# Editing a nanobody against the co-chaperone HscB

The target is the Fe-S protein assembly co-chaperone HscB from Myxococcota.

Target sequence: MTEAATAAEPDFFAVFGVERAYAIERDALEERYLELSAAAHPDRFAGASAGERRRAVERASVINEAYRTLRDPVRRAEYLVKLGGIDLDRTDPERGAPDPGKAFLIEMIELREALEEAQGAGVAAVDGLREQIEARADEALDAGIDAITAGDVRGAARHLVVHRYLHRFLDEVDGEHDAG

Starting nanobody, numbered sequentially along the chain: QVQLVESGGGSVQAGGSLRLSCAASGRGFIIDVMAWFRQAPGKERENVAVINWSNGITYYAESVKGRFTISRDNAKNTVYLQMNSLKPEDTAVYYCAALVWDFSSDGRSYIGVYWGQGTQVTVSS

Co-folded model of the target and the binder:
């Protein structure tokens, strides 16, 4: 499952000149982002050729996407796993999201039943269940980060798949008001 | 919304076979997981088999490994449980469960769990 990196493949960590690692200095990342964004700002290319302006827009887009990815703890973890050869947005067995396992698939069924019971019992019960699921999701993310640090890419991917399922469940518990 | 309809239960003698089916119907859903559970009188419900719908990976309870096979027909949103070498201790009501993405009419998506009505399997000595 080794990444087959090419010299032409951009790396969001390289965009900001920071080490490819989960641990990141947030203030330093933001400072670099502001510097790069200023340099790539469309105003600087108002008198440039159409080709130069297009490249500037493309560069600004990469800078923004890289920052959005690295500033967010979950997206950063998933990106590191993707650099390791597993893309959680895919479903194929070699490079896609791994199966979360029997125990978790059963747990999801039981959590949904628990939610329906809590909804019948009232707001306090729902809030209690939400807190439990949030703690479980934090545990999954932490386990994923630990696996990334240990170089266990597939183990990390599995924990992040668990985190994704739990997060989607939390969206429903919150009465998800953001369609989309 | 999503409805699960089970079929194929019945009575057989020990050593016999039965095939259960469970069809998911409705509008605006995508199956994530389907599973078979069973409950014998006076006992707690237990998982028998699980299939992850996206990748086809299957799991079984130890008590049925080698005798039962869960399978699917993606086009029909149907899961099957082939039960071979049946034993009297396999006697139970068998339930189909589905974990799905349910896309409601307001454009929101939900993770829902749906259960079939249950089908009786009786294995006599």
């Amino acid at each position: 499952m080794t990444e087959a990196a090419t010299a032409a493949e951009p790396d969001f960590f390289a965009v900001f000149g920071v080490e490819r690692a989960y641990a990141i200095e947030r203030d330093a990342l933001e400072e670099r982002y502001l510097e790069l964004s200023a340099a790539a700002h469309p105003d600087r290319f108002a008198g440039a050729s159409a080709g130069e302006r297009r490249r500037a827009v493309e560069r600004a887009s990469v800078i923004n996407e890289a920052y959005r990815t690295l500033r967010d703890p979950v997206r950063r973890a998933e990106y590191l796993v993707k650099l390791g050869g597993i893309d959680l947005d895919r479903t194929d067995p070699e490079r896609g999201a791994p199966d979360p396992g029997k125990a978790f698939l059963i747990e999801m069924i039981e959590l949904r039943e628990a939610l329906e019971e809590a909804q019948g019992a009232g707001v306090a019960a729902v809030d209690g269940l939400r807190e439990q699921i949030e703690a479980r999701a934090d545990e999954a993310l932490d386990a994923g980060i630990d696996a990334i640090t240990a170089g266990d890419v597939r183990g990390a991917a599995r924990h992040l798949v668990v985190h994704r399922y739990l997060h989607r469940f939390l969206d429903e518990v919150d009465g998800e008001h953001d369609a989309g | 919304q999503v409805q699960l309809v089970e079929s194929g239960g019945g009575s057989v003698q020990a050593g016999g076979s039965l095939r259960l089916s469970c069809a998911a119907s409705g509008r605006g859903f995508i199956i994530d997981v389907m599973a078979w559970f069973r409950q014998a009188p006076g006992k707690e419900r237990e998982n028998v088999a699980v299939i992850n719908w996206s990748n086809g990976i299957t799991y079984y309870a130890e008590s049925v490994k080698g005798r039962f096979t869960i399978s699917r027909d993606n086009a029909k949103n149907t899961v099957y449980l082939q039960m071979n070498s049946l034993k009297p201790e396999d006697t139970a009501v068998y339930y189909c469960a589905a974990l799905v993405w349910d896309f409601s009419s307001d454009g929101r998506s939900y993770i829902g769990v749906y259960w079939g009505q249950g089908t009786q399997v009786t294995v006599s000595s």

Every structure and outcome here comes from computation, and none is measured in an assay.

## 1. Y to G at position 59

Binder Y59, in CDR2, hydrogen-bonds to target D99 and lies against target D99, G101, K102 and L105. The edit to G removes its side chain entirely.

The design ranks far worse than the starting nanobody, which remains the template for further edits. The prediction no longer places the binder reliably. The likely cause is the loss of a broad ring bridging a target loop and the neighboring helix.

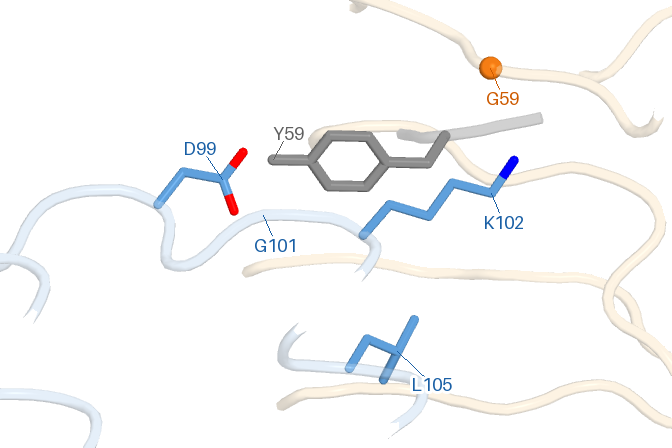
Y to G at binder position 59, with the old side chain in gray, the new residue in orange and target D99, G101, K102 and L105 in blue. In every panel, a dashed line is a polar contact in that particular model; the description keeps to bonds found in a majority of the models.

## 2. Y to S at position 59

The same binder tyrosine, spanning the target from D99 to L105, becomes S, a small residue that also carries a hydroxyl.

The calculation strongly disfavors this design, and the template keeps Y59. No dependable binding geometry emerges. A hydroxyl so close to the backbone probably cannot stand in for the surface that the ring covers.

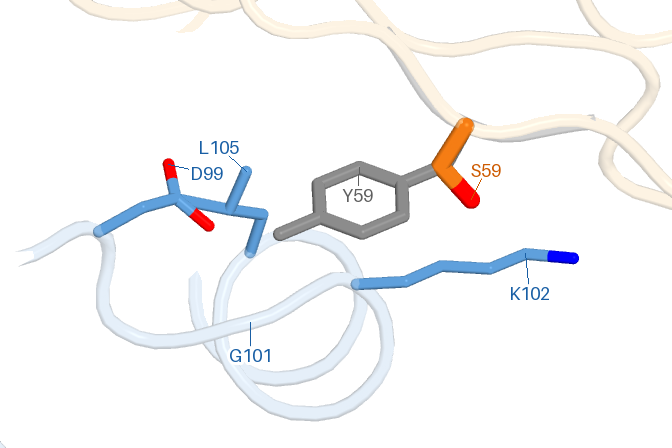
Y to S at position 59, overlaid on the template's pose, with target D99, G101, K102 and L105.

## 3. N to L at position 52

Binder N52, also in CDR2, hydrogen-bonds to target D99 and touches target L105. L is similar in size but nonpolar.

This edit is predicted to impair binding severely and is dropped. The complex is too uncertain for its contacts to be read. Leucine cannot donate a side-chain hydrogen bond, so it may leave the carboxylate of target D99 partly buried and short of a partner.

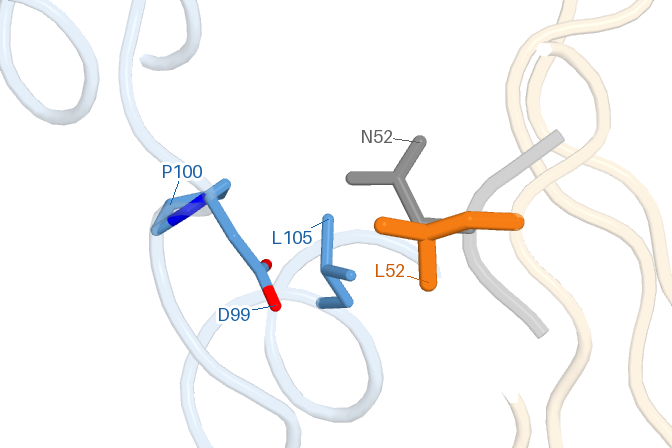
N to L at position 52, beside target D99, P100 and L105.

## 4. G to S at position 112

Binder G112, in CDR3, only grazes target R112. S adds a small polar side chain and restricts the backbone.

The design ranks better and becomes the template. Binder S112 still only grazes the arginine, while binder D32 gains a hydrogen bond to target Y165. The local contacts do not explain the gain, though serine may steady the CDR3 loop.

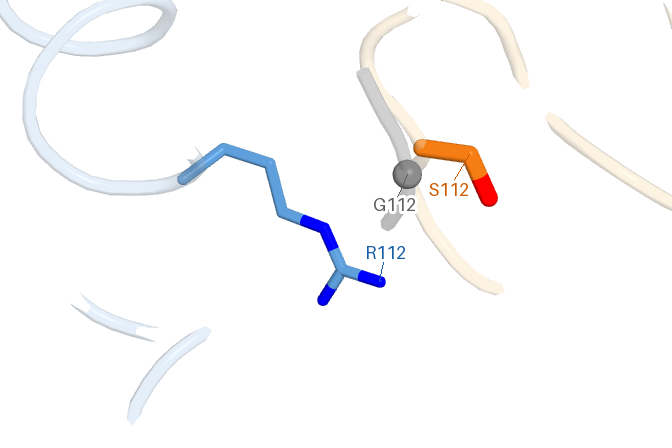
G to S at binder position 112, next to target R112.

## 5. V to A at position 50 and A to L at position 97

Binder V50, in CDR2, rests against target L105 and shrinks to A. Binder A97, at the base of CDR3, has no consistent target contact and grows to L.

The pair is heavily disfavored by the calculation, so neither edit is kept. The binder's placement becomes uncertain. A gap over target L105 or crowding by the new leucine could be responsible, and the two effects cannot be separated.

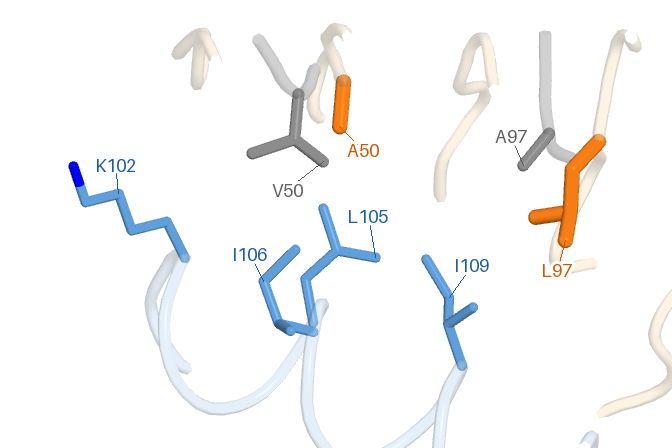
V to A at position 50 and A to L at position 97, with target K102, L105, I106 and I109.

## 6. R to K at position 108 and S to M at position 109

In CDR3, binder R108 forms a salt bridge with target E176, while binder S109 makes no lasting contact. They become K and M, respectively.

The ranking is essentially unchanged, and the template stands. Neither new residue engages the target consistently. Binder D32 loses its hydrogen bond to target Y165, and binder N52 picks up contact with target L105. The bridge to target E176 appears dispensable, as ion pairs exposed to water often are.

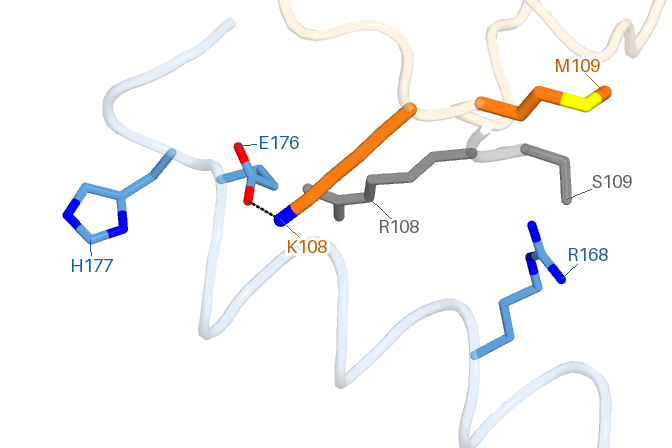
R to K at position 108 and S to M at position 109, with target R168, E176 and H177.

## 7. N to A at position 52 and V to A at position 113

Binder N52 touches and hydrogen-bonds to target D99, and binder V113, in CDR3, sits against target I109 and R112. Both are trimmed to A.

A large impairment of binding is predicted, and both edits are discarded. The prediction settles on no trustworthy arrangement. Losing the bond to target D99 would fit design 3, but the loss of valine's nonpolar contact may matter too.

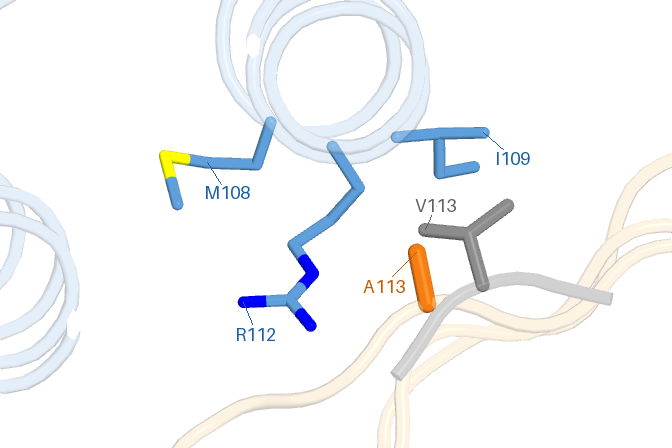
V to A at position 113, with target M108, I109 and R112.

## 8. N to S at position 55 and I to E at position 111

Binder N55, in CDR2, makes marginal contact with target D99 and becomes S. Binder I111, in CDR3, leans on target Y165 and becomes the negatively charged E.

The calculation favors this design, which becomes the template, carrying S55 and E111 along with S112. Binder S55 stays marginal. Binder E111 keeps the contact with target Y165, adds a hydrogen bond to it, and lies against target R112 in a salt bridge. Elsewhere, binder D32 gives up its bond to target Y165, and binder V33 loses touch with target L105.

The glutamate plausibly supplies the gain by matching both a positive charge and a hydroxyl, although this design alone cannot assign the credit.

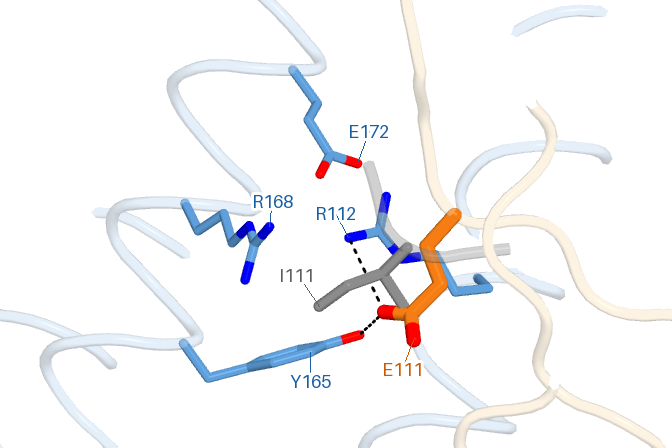
I to E at position 111, among target R112, Y165, R168 and E172.

## 9. L to F at position 99

Binder L99, in CDR3, nestles against target M108 and R112. F is also hydrophobic, but larger and flatter.

The design ranks far worse, so L99 stays. The ring touches the same target residues, but the surroundings change. Binder E111 loses its hydrogen bond to target Y165 while gaining a backbone bond to target R112 and a salt bridge with target R168. Binder F37 leaves target I106, and binder V33 reaches target L105. These trades do not clearly explain so large a drop, though the ring may strain a close fit.

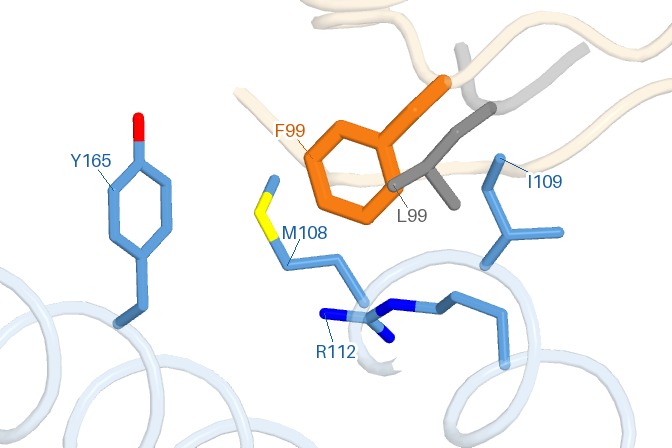
L to F at position 99, with target M108, I109, R112 and Y165.

## 10. E to L at position 111

Binder E111 pairs with the charge of target R112 and hydrogen-bonds to target Y165. L makes the position nonpolar again.

The edit is predicted to impair binding sharply, and the template is unchanged. Binder L111 keeps only a nonpolar contact with target Y165. Binder D32 takes over the hydrogen bond and binder V33 meets target L105, but binder Y59, L99 and V113 lose contact with target L105, R112 and E113, respectively. Since S55 is still present, this supports the glutamate's polar interactions as the source of the gain in design 8.

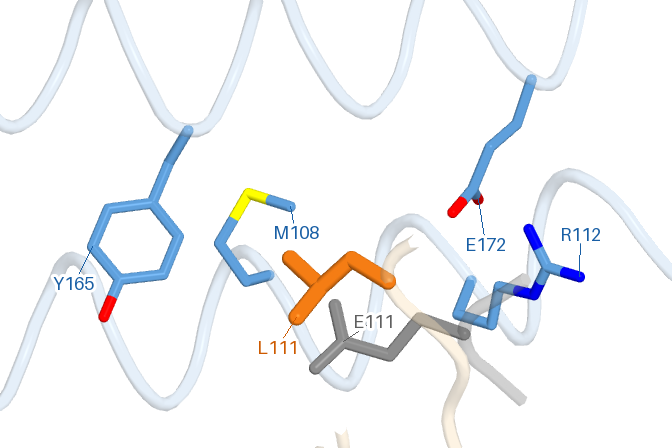
E to L at position 111, with target M108, R112, Y165 and E172.

## 11. L to P at position 99

Binder L99, in contact with target M108 and R112, becomes P, whose side chain closes back onto the backbone.

This design is strongly disfavored and is set aside. No reliable complex is predicted. Proline probably both shortens the reach toward target M108 and distorts the start of CDR3. Together with design 9, this suggests that the site is selective about shape.

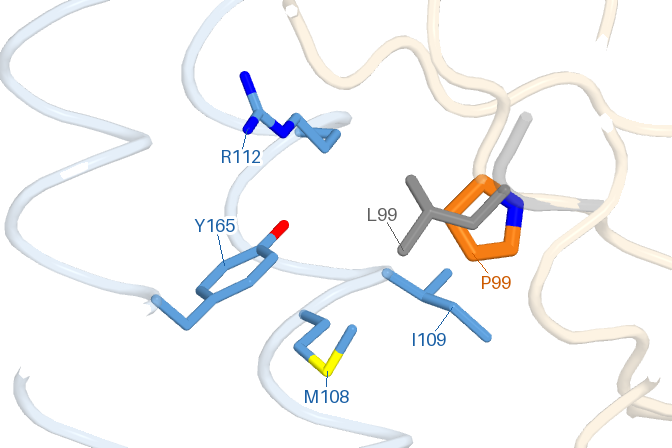
L to P at position 99, overlaid on the template's pose, with target M108, I109, R112 and Y165.

## 12. I to V at position 57 and Y to H at position 110

Binder I57, in CDR2, touches target D99 and shortens to V. Binder Y110, in CDR3, brushes target E172 and becomes H.

The calculation shows no real preference, and the edits are not carried forward. Binder V57 still meets target D99, and binder H110 remains at the fringe of target E172. Both changes seem tolerated because they preserve the modest contacts already there.

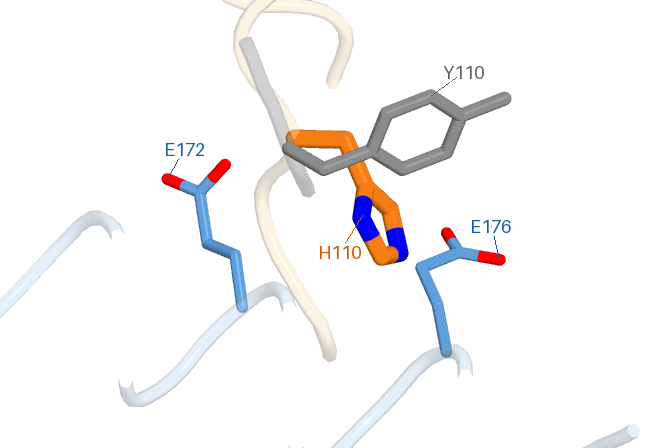
Y to H at position 110, near target E172 and E176.

## 13. Y to R at position 59 and E to S at position 111

Binder Y59, which covers target D99, G101, K102 and L105, becomes R. Binder E111, the partner of target R112 and Y165, becomes S.

The design ranks far below the template and is dropped. Its binding geometry is unresolved. Arginine could in principle pair with target D99, but it lacks the aromatic ring, and serine cannot form a salt bridge. Either edit could account for the result.

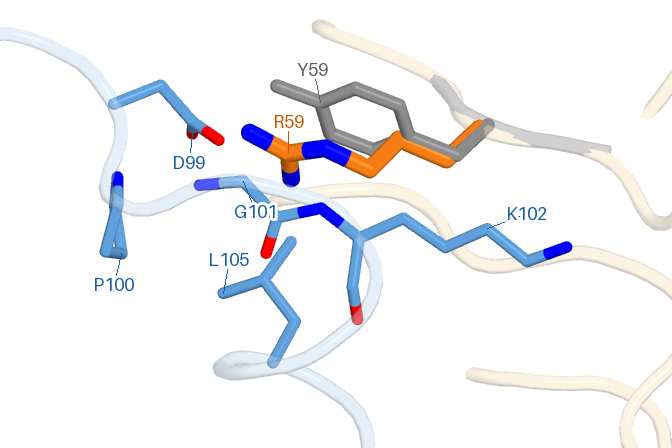
Y to R at position 59, overlaid on the template's pose, with target D99, P100, G101, K102 and L105.

## 14. R to S at position 108 and E to L at position 111

Binder R108 only skims target E176 in the current template and becomes S. Binder E111, bonded to target R112 and Y165, becomes L.

Predicted binding is much poorer, and neither edit is kept. Binder S108 has no stable contact, and binder L111 touches only target Y165. The nanobody shifts: its F37, V50 and I57 lose contacts, while its D32, V33 and V113 gain some. As design 10 suggests, losing the glutamate is probably enough to explain the drop.

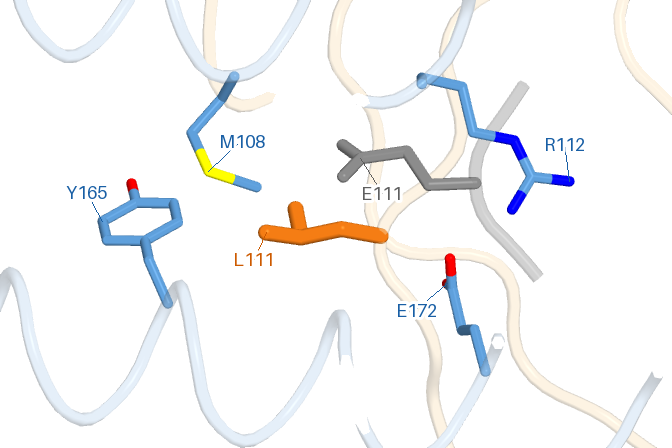
E to L at position 111, shown with target M108, R112, Y165 and E172.

## 15. Y to M at position 59

Binder Y59 lies across target D99, G101, K102 and L105. M offers a sizable, flexible hydrophobic chain in its place.

The calculation disfavors the edit by a wide margin, leaving the template as it is. The binder cannot be placed with confidence. Hydrophobic character alone seems insufficient here, perhaps because a flexible chain cannot reproduce a flat, rigid face.

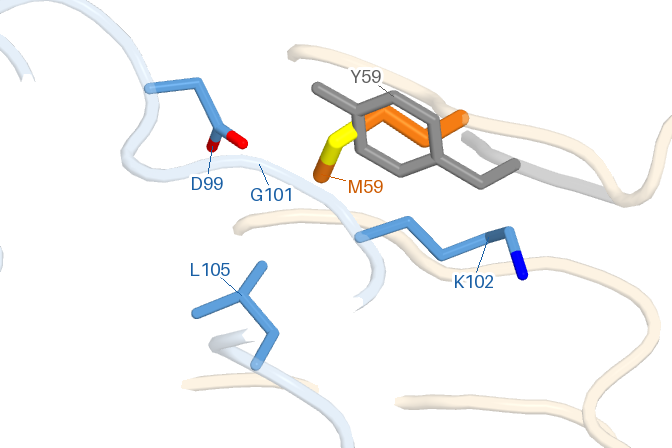
Y to M at position 59, with target D99, G101, K102 and L105.

## 16. Y to D at position 59 and R to K at position 108

Binder Y59, hydrogen-bonded to target D99 and reaching to target L105, becomes D. Binder R108, in faint contact with target E176, becomes K.

This pair ranks far worse and is discarded. The prediction yields no credible docking. Because K108 is tolerated in design 6, suspicion falls on position 59, where aspartate removes the ring and brings a negative charge near target D99.

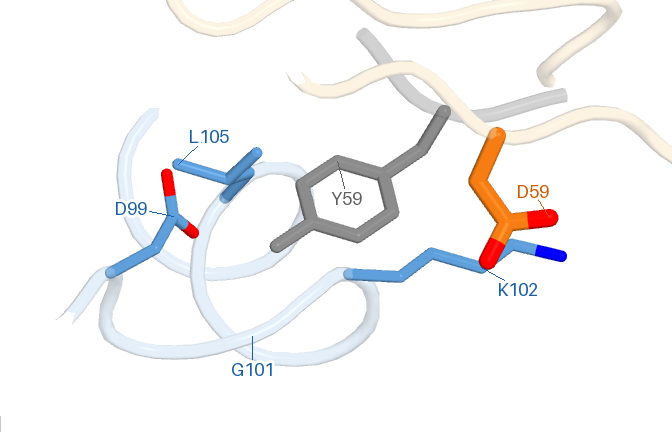
Y to D at position 59, with target D99, G101, K102 and L105.

## 17. A to V at position 35

Binder A35, in CDR1, just reaches target I109. V adds branched hydrophobic bulk.

The edit is predicted to impair binding, and A35 stays. Binder V35 contacts target I106 and I109, but binder F37 loses both. Binder V33 and V50 gain contact with the same helix, and binder V113 trades target E113 for I109. The valine appears to displace a well-seated aromatic neighbor, so added contact need not mean a better fit.

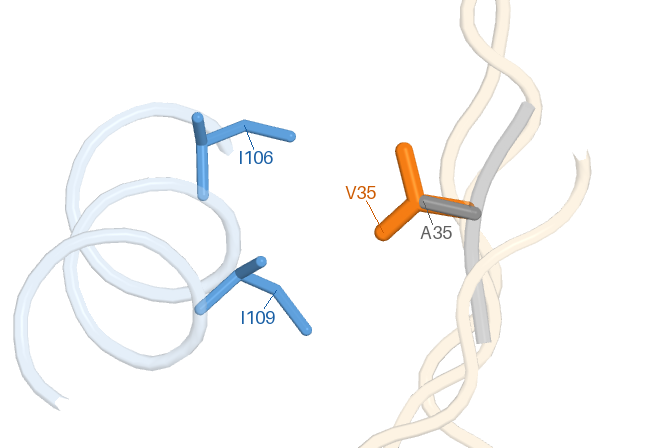
A to V at position 35, facing target I106 and I109.

## 18. Y to F at positions 59 and 110

Binder Y59 hydrogen-bonds to target D99 and covers the adjoining patch, while binder Y110 lightly touches target E172. Changing each to F removes the hydroxyl and keeps the ring.

The design ranks about level with the template, which is retained. Binder F59 loses the hydrogen bond but still covers target D99, G101, K102 and L105. Binder F110 settles against target E172, binder N52 adds contact with target D99, and binder F37 loses target I106. The ring at position 59 therefore seems to matter much more than its hydroxyl, though some compensation from F110 cannot be excluded.

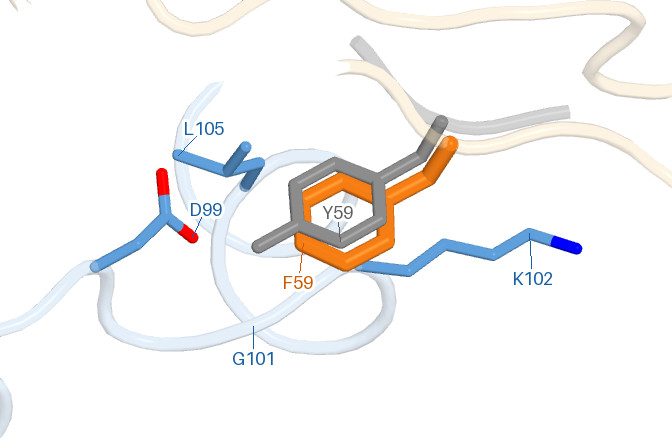
Y to F at position 59, with target D99, G101, K102 and L105.

## The final design and what the predictions favor

The best design overall is design 8, with N to S at position 55, I to E at position 111 and G to S at position 112. It ranks far better than the starting nanobody, and its interface is predicted with confidence.

Final sequence: QVQLVESGGGSVQAGGSLRLSCAASGRGFIIDVMAWFRQAPGKERENVAVINWSSGITYYAESVKGRFTISRDNAKNTVYLQMNSLKPEDTAVYYCAALVWDFSSDGRSYESVYWGQGTQVTVSS

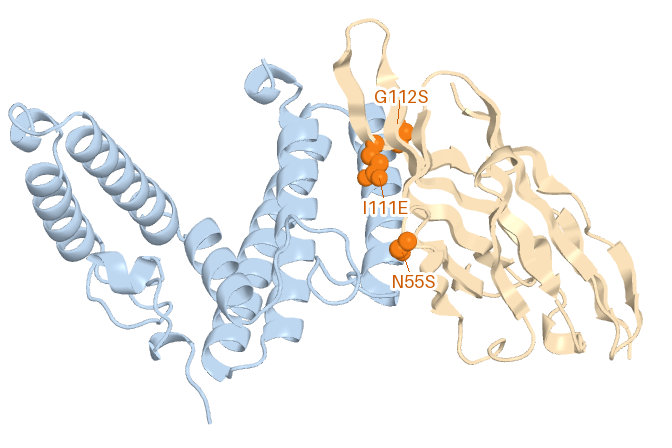
The final complex, with the target in pale blue, the binder in pale orange and the side chains that differ from the start as orange spheres.

Around target D99 to L105, the predictions favor an aromatic ring at binder position 59, either Y or apparently F, and a hydrogen-bond donor such as N at position 52. Beside target R112 and Y165, they favor an acidic E at binder position 111. They also prefer L at binder position 99, against target M108 and R112, and S over G at binder position 112.

The nanobody framework completes the modelled interface, although these positions are untested. Its F37 and N47 meet the hydrophobic helix face around target I106, its R45 and W115 bond to target E113, and the backbone of its Y60 bonds to target K102. Binder positions 55, 57, 108, 109 and 110 appear more forgiving, on the evidence of paired edits.

The predictions argue against a nonaromatic residue at binder position 59, a nonpolar one at 52 or 111, a bulky ring or proline at 99, and extra bulk at 35.